The target is a KANL3/Tex30 alpha/beta hydrolase-like domain-containing protein from Chlorobiales.

Target sequence: MASTKIVKNICINGDAGKLEAIFNPVEKPKFLAVVCHPHPLYQGTMHNKVVVHAAKALASLGGAVLRFNFRGVMASDGAYDNGNGEEQDVKSAVNFLVNEYSADEVPLFVVGFSFGAWVGLKYGAHDDRVQFLIGLGLPLRMFSVEKFMKSTKPKLLIWGDSDELCPMDDVNQLVRSLSEPKEVRIVAKADHFFTGQLQGMTSFLEDWVKQRILQ

Starting nanobody binder: QVQLVESGGGLVQPGGSLRLSCAASGFSLENTLMTWVRQAPGKGPEWIADIFLEFPKIRDDSTKGRFTISRDNAKNTLYLQMTSLKPEDTALYYCTALLPLPGGEPGLRKYRGPGTQVTVSS

Folding the sequences together gives this model.
Amino acid sequence: MASTKIVKNICINGDAGKLEAIFNPVEKPKFLAVVCHPHPLYQGTMHNKVVVHAAKALASLGGAVLRFNFRGVMASDGAYDNGNGEEQDVKSAVNFLVNEYSADEVPLFVVGFSFGAWVGLKYGAHDDRVQFLIGLGLPLRMFSVEKFMKSTKPKLLIWGDSDELCPMDDVNQLVRSLSEPKEVRIVAKADHFFTGQLQGMTSFLEDWVKQRILQ
Amino acid sequence: QVQLVESGGGLVQPGGSLRLSCAASGFSLENTLMTWVRQAPGKGPEWIADIFLEFPKIRDDSTKGRFTISRDNAKNTLYLQMTSLKPEDTALYYCTALLPLPGGEPGLRKYRGPGTQVTVSS
């Protein structure tokens, strides 16, 4: 289990070329997870603090976790494609984990923060290899959720109650129309970046994931 | 530097139309959450509409069907098309941009322009 402290800088193959990634391997993982970063204009790289904290929480639970840079981010090939090509980048990340653990029959989670929640859930809702969807700070003022709103995959959505991109009226409206199974958690006093409240966010994430991987 | 400058306000009769413009500089409005807000004297601000990428969203029920938000990316300009204007639409109208803090700091900063006055009166 010292492998939870081992982080590998790798590249994965994507449609637009090579994508930078950080991989937390586990020999016998309890689950697989892809973590999607926010928009580049909003501090969007695989090094984003919310992304890092989410990835570390998942790894601590025995997950094999992949973070990656979307096309055109840092040393990743290609260019920003307004969410369309970025879905293919999520697919490439899922492909990598499934191929790396092809002998393991464990659930796969797609997790995203902000833009990464929009793209990740949009893609993950329609890939049969993805069992669970987790959205952190899904910015409801910015994006349509129609592509995953009717998904029956279990989903966890976490917002801060002070997130200007996700007013509580918008959250409440979404929850009324979002298909089951779903769980919503609100982090008190948290802004869009969960500033000073990352522990609250990761506690909700950890609790939900534990329930999904219990025997 | 970020700047927002509104124009197109003025005096108009009930039932009339106006198109407001918000010229943006120092950032690209295409990849920015842009908002029209109005504020009548003695009242709090009212969020009229948001736009990000291809996703306009009318936020105020009283203007639904009468007001339309749009943008021209080549001119870096935001618009509010107003029709069927009523005296209760009289307000200062301004646009806002919600941008990340400079220098990689976590956080968002809201910028607004000085606004353009719309007065609906017979």

All structures and outcomes here are computed predictions, plausible but never verified by measurement.

Trial 1 is D50P/F52Y, in the binder's CDR2 loop. D50 forms a salt bridge with target R141, and F52 rests against target M142 and F143. Checked computationally, the pair looks like a large downgrade from the starting design, which remains the reference, the best design so far. No reliable bound structure emerges. Proline removes the charge and constrains the backbone, a plausible cause, though the tyrosine may contribute.

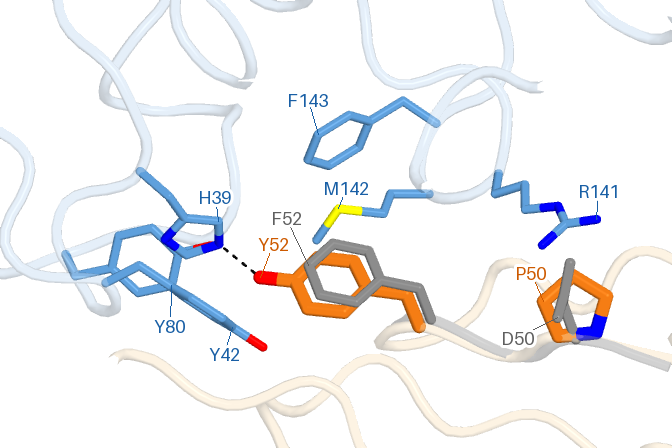
D50P/F52Y near target R141, M142 and F143, with old side chains gray, new ones orange and target residues blue. In every panel, a dashed line is a polar contact in that particular model; only those that persist from model to model count as bonds in the text.

Trial 2 is D50E/G104T. Binder D50 pairs with target R141, while G104, in CDR3, makes a backbone hydrogen bond to target Q43. The variant is expected to fall short of the reference in binding. E50 keeps the salt bridge, but binder R59 loses its own to target D170. T104 only grazes Q43, and binder G103 takes over the hydrogen bond. The longer acid may disturb the neighboring charges.

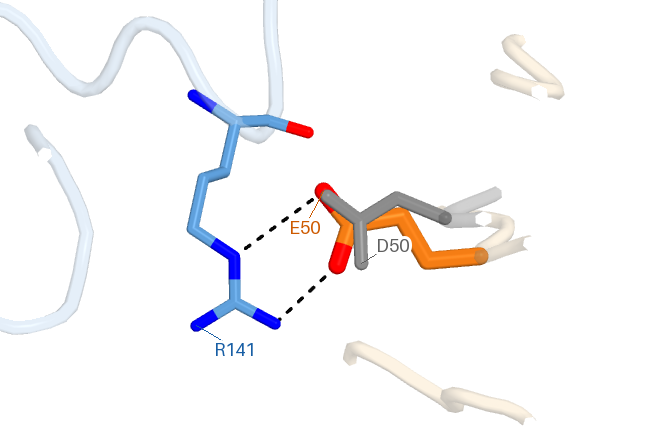
D50E beside target R141.

Trial 3 is N31L/L33E, in CDR1. N31 lightly brushes target L41, Y42, Y80 and N82, while L33 lies against target R141 and M142. The predicted outcome is a greatly destabilized complex, too uncertain to show new contacts. An acid near R141 might seem attractive, but burying it beside methionine could cost more than it returns.

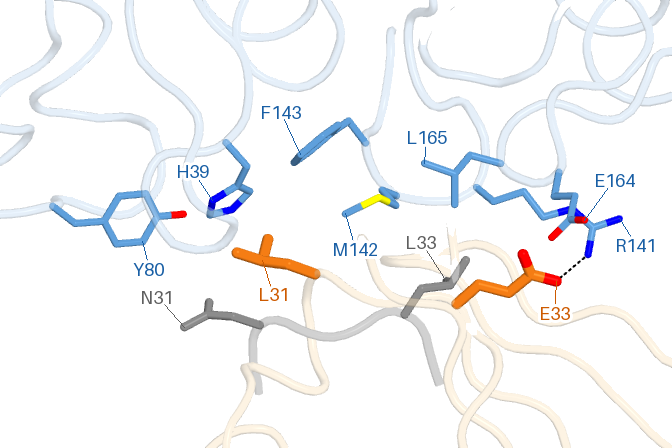
N31L/L33E among target Y80, R141, M142 and E164.

Trial 4 is R59E/L108T. In CDR2, R59 bridges to target D170 but sits near the like charge of target R141. In CDR3, L108 nestles against target Y42, L165 and F193. The modelled interface is far worse than that of the reference, and the binder cannot be placed reliably. Glutamate may repel D170, and threonine offers less nonpolar surface than leucine. Either could be responsible.

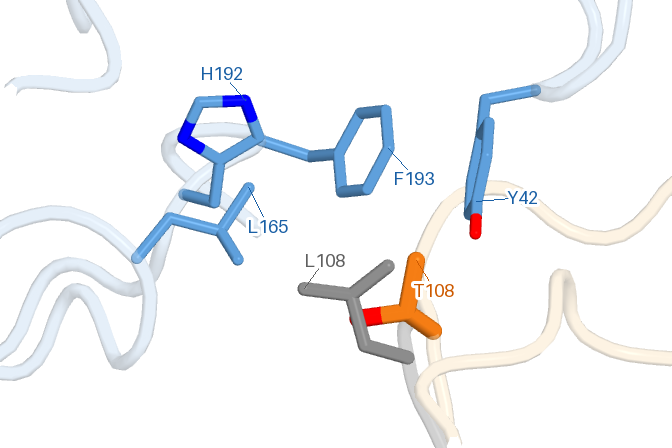
L108T beside target Y42, L165, H192 and F193.

Trial 5 is N31L/L33Y, again replacing the lightly engaged N31 and the leucine against target R141 and M142. Relative to the reference, predicted binding deteriorates sharply, leaving no dependable structure. The ring may be too bulky for position 33, although N31L, shared with trial 3, could explain both results.

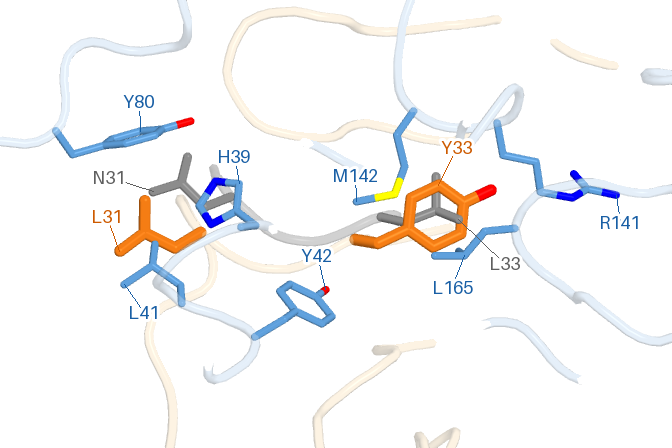
N31L/L33Y among target L41, Y42, R141 and M142.

Trial 6 is D50E/R59K, preserving the charges that pair with target R141 and D170, respectively. In the model, this looks like a downgrade. E50 still bridges to R141, but K59 finds no stable partner, and binder framework residue W47 loses contact with R141. Side-chain length and shape seem to matter here as well as charge.

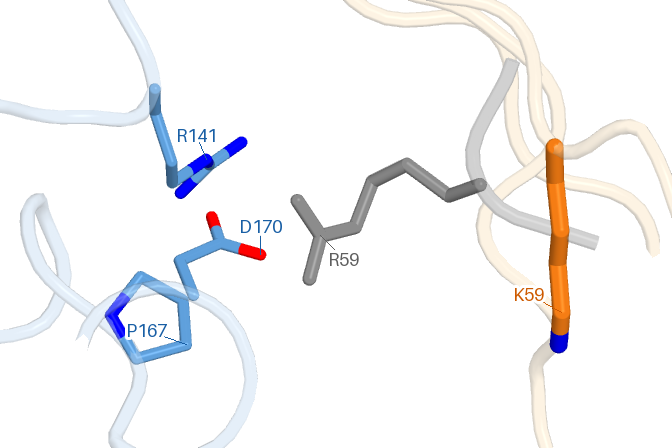
R59K near target R141, P167 and D170.

Trial 7 is F52Q/G104S. Binder F52 covers target M142 and F143, and the G104 backbone bonds to target Q43. Given these edits, binding is expected to be weaker than in the reference. Q52 retains only M142, S104 hardly reaches Q43, and binder F55 loses target W118. A flexible, polar amide probably substitutes poorly for a ring on this hydrophobic patch.

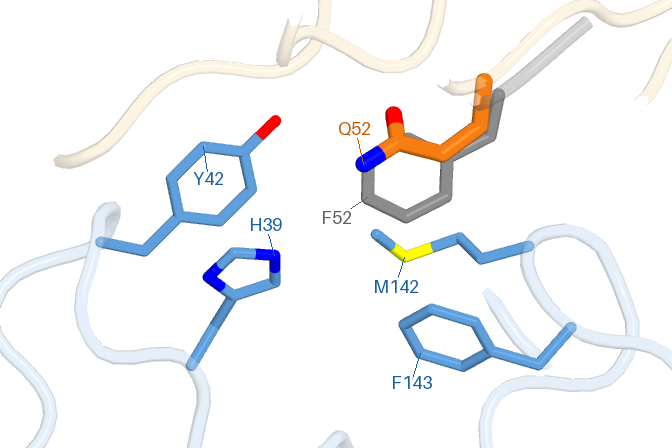
F52Q among target H39, Y42, M142 and F143.

Trial 8 is L33I/F55V. Binder L33 touches target R141 and M142, while F55, in CDR2, lies against target W118, F143 and S144. The computed outcome is a less stable complex. I33 keeps only M142, and V55 makes no lasting contact, probably because it is too short. A new salt bridge from binder K110 to target E164 apparently does not compensate.

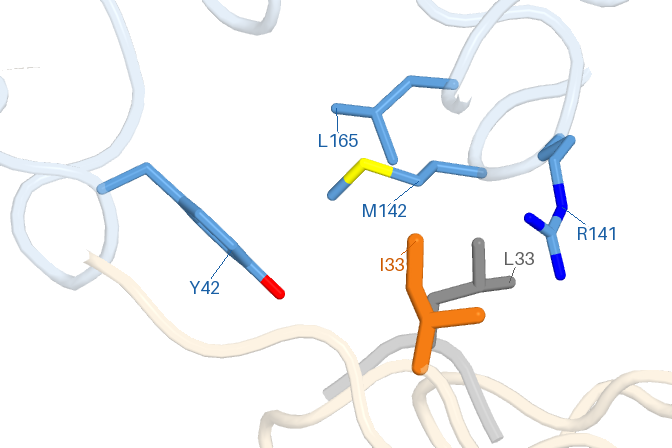
L33I near target Y42, R141, M142 and L165.

Trial 9 is D50L/K110D. Binder D50 is the charge partner of target R141, and K110, in CDR3, just reaches target E164. The interface is predicted to be much worse than that of the reference, with no trustworthy bound arrangement. Leucine cannot form the salt bridge, which suggests the same problem as in trial 1, and D110 may also repel E164.

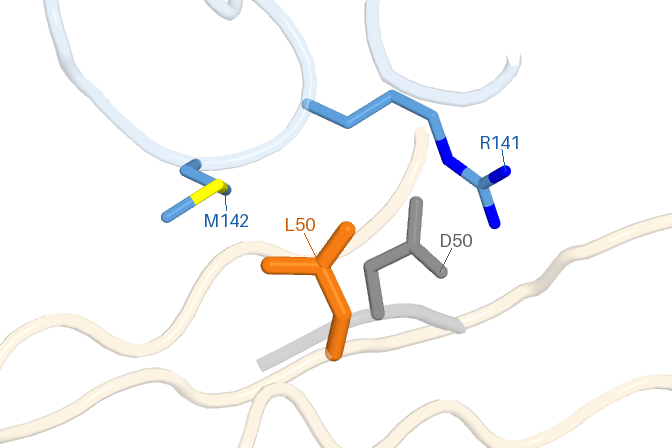
D50L beside target R141 and M142.

Trial 10 is T35N/K110Y. In CDR1, T35 hydrogen-bonds to target R141, while binder K110 skims target E164. Predicted binding falls far below that of the reference. Without a credible structure, contacts cannot explain why. Asparagine can form hydrogen bonds too, but perhaps not with the geometry needed here.

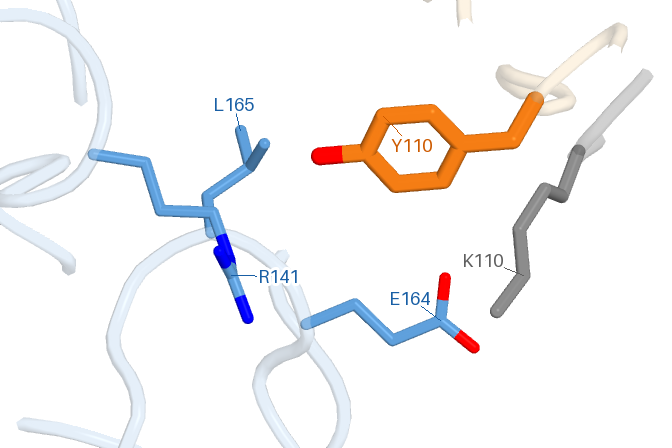
K110Y near target R141, E164 and L165.

Trial 11 is L33Y/G107K. Binder L33 sits against target R141 and M142, and G107, in CDR3, grazes target F193. Computationally, this looks like a major downgrade, and the binder's placement is unresolved. A poor result for Y33 without N31L strengthens the suspicion of crowding, although replacing glycine could also distort CDR3.

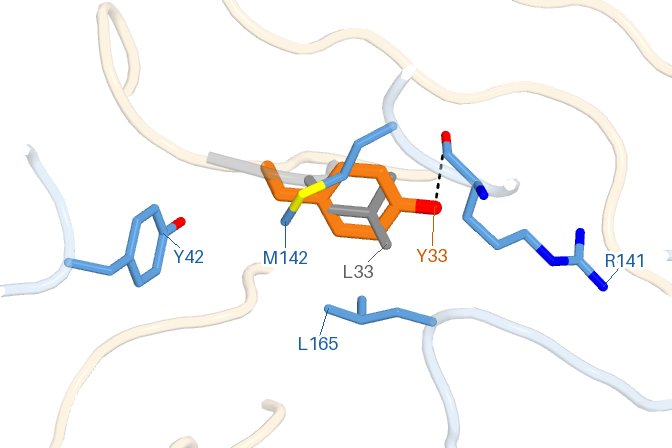
L33Y among target Y42, R141, M142 and L165.

Trial 12 is L53E/F55Y, both in CDR2. L53 makes only glancing contact with target Y80, N82 and F143, while F55 lies against target W118, F143 and S144. The variant is expected to surpass the reference in binding, and both edits carry forward into a new reference. E53 hydrogen-bonds to target H39 and Y80 and packs against Y80, while Y55 retains W118 and F143. Binder D50 also gains packing against target R141, and binder F52 against target Y42. Glutamate plausibly satisfies polar groups that leucine could not, but neither edit is tested alone.

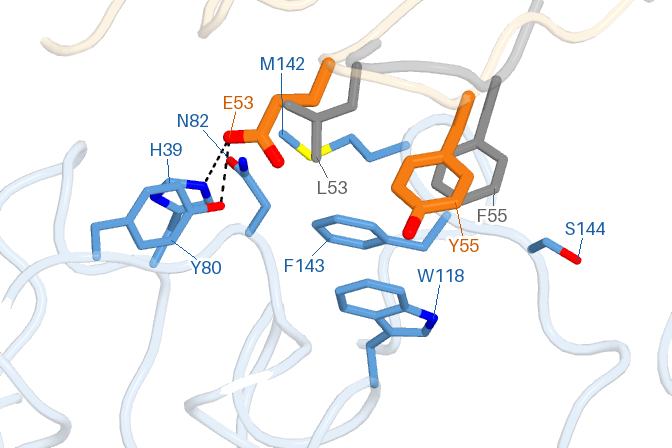
L53E/F55Y among target H39, Y80, N82, W118 and F143.

Trial 13 is E53L/Y55V, replacing the acid bonded to target H39 and Y80 and the ring against target W118 and F143. The edits are predicted to destabilize the complex and are dropped. L53 merely brushes target N82, V55 again lacks a steady partner, and packing is lost at binder D50 and F52. Both missing hydrogen bonds and insufficient reach may contribute.

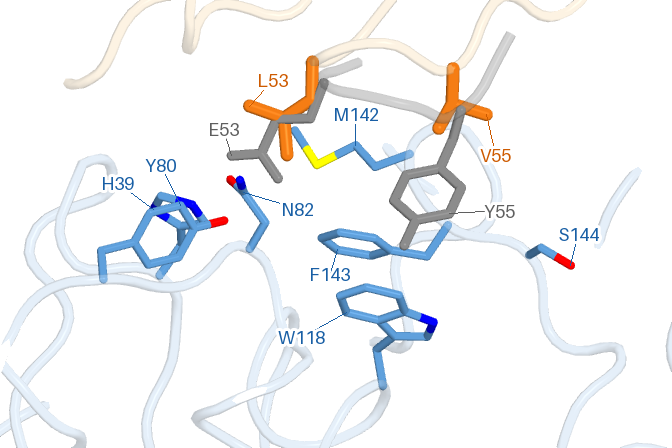
E53L/Y55V among target H39, Y80, N82, W118 and F143.

Trial 14 is E54I/Y55R. Binder E54 scarcely meets target N82, while Y55 rests on target W118 and F143. The computed interface is about as good as that of the reference, which stays in place. I54 makes no persistent contact. R55 packs against both rings and hydrogen-bonds to the N82 backbone, though binder D50 loses packing against target R141. Arginine's long chain and flat tip can apparently stand in for a ring.

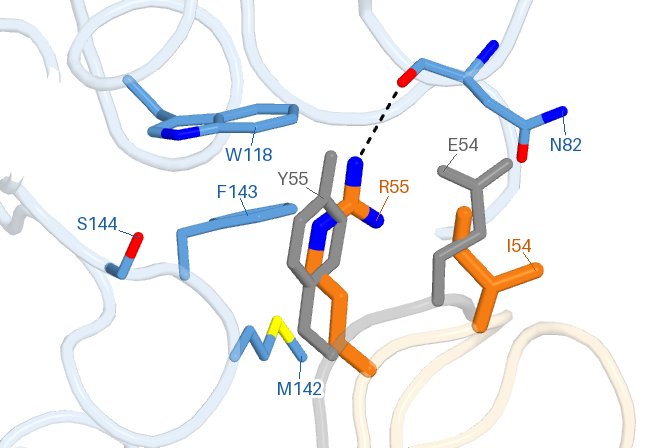
E54I/Y55R near target N82, W118 and F143.

Trial 15 is P100L/L108F, both in CDR3. P100 touches target Y42, and L108 touches target Y42, L165 and F193. Relative to the reference, predicted binding improves, and both edits are kept. L100 spans Y42 and F193. F108 keeps the leucine's partners and adds target E164 and H192, although binder L98 loses L165. The larger nonpolar side chains probably fill this aromatic patch more completely, with the share of each unknown.

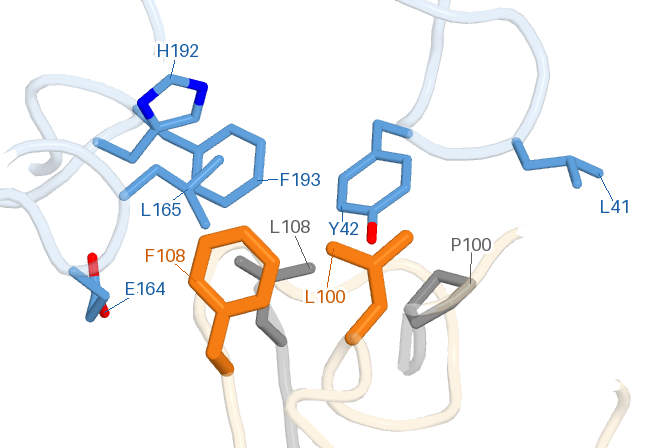
P100L/L108F among target Y42, E164, L165, H192 and F193.

The best design overall carries L53E/F55Y/P100L/L108F and is predicted to bind far better than the start.

Final sequence: QVQLVESGGGLVQPGGSLRLSCAASGFSLENTLMTWVRQAPGKGPEWIADIFEEYPKIRDDSTKGRFTISRDNAKNTLYLQMTSLKPEDTALYYCTALLLLPGGEPGFRKYRGPGTQVTVSS

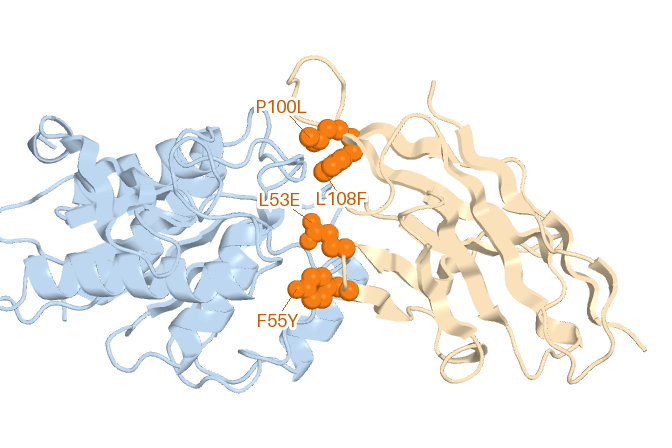
The final complex, with the target pale blue, the binder pale orange and side chains changed from the start as orange spheres.

The predictions favor a binder that surrounds target R141 with a short acid at 50, leucine at 33, threonine at 35 and tryptophan at 47, while binder R59 reaches target D170. In CDR2, they favor phenylalanine at 52 against target M142 and F143, glutamate at 53 for target H39 and Y80, and a ring or arginine at 55 that reaches target W118 and F143. In CDR3, they favor large hydrophobic residues at 100 and 108 over target Y42 and F193.

Because edits come in pairs, the cautions about individual positions are inferences. The predictions argue against removing or lengthening the acid at 50, adding charge or bulk at 33, replacing R59, shrinking 55 to valine, and trading the hydrophobic residues at 52 or 108 for smaller polar ones.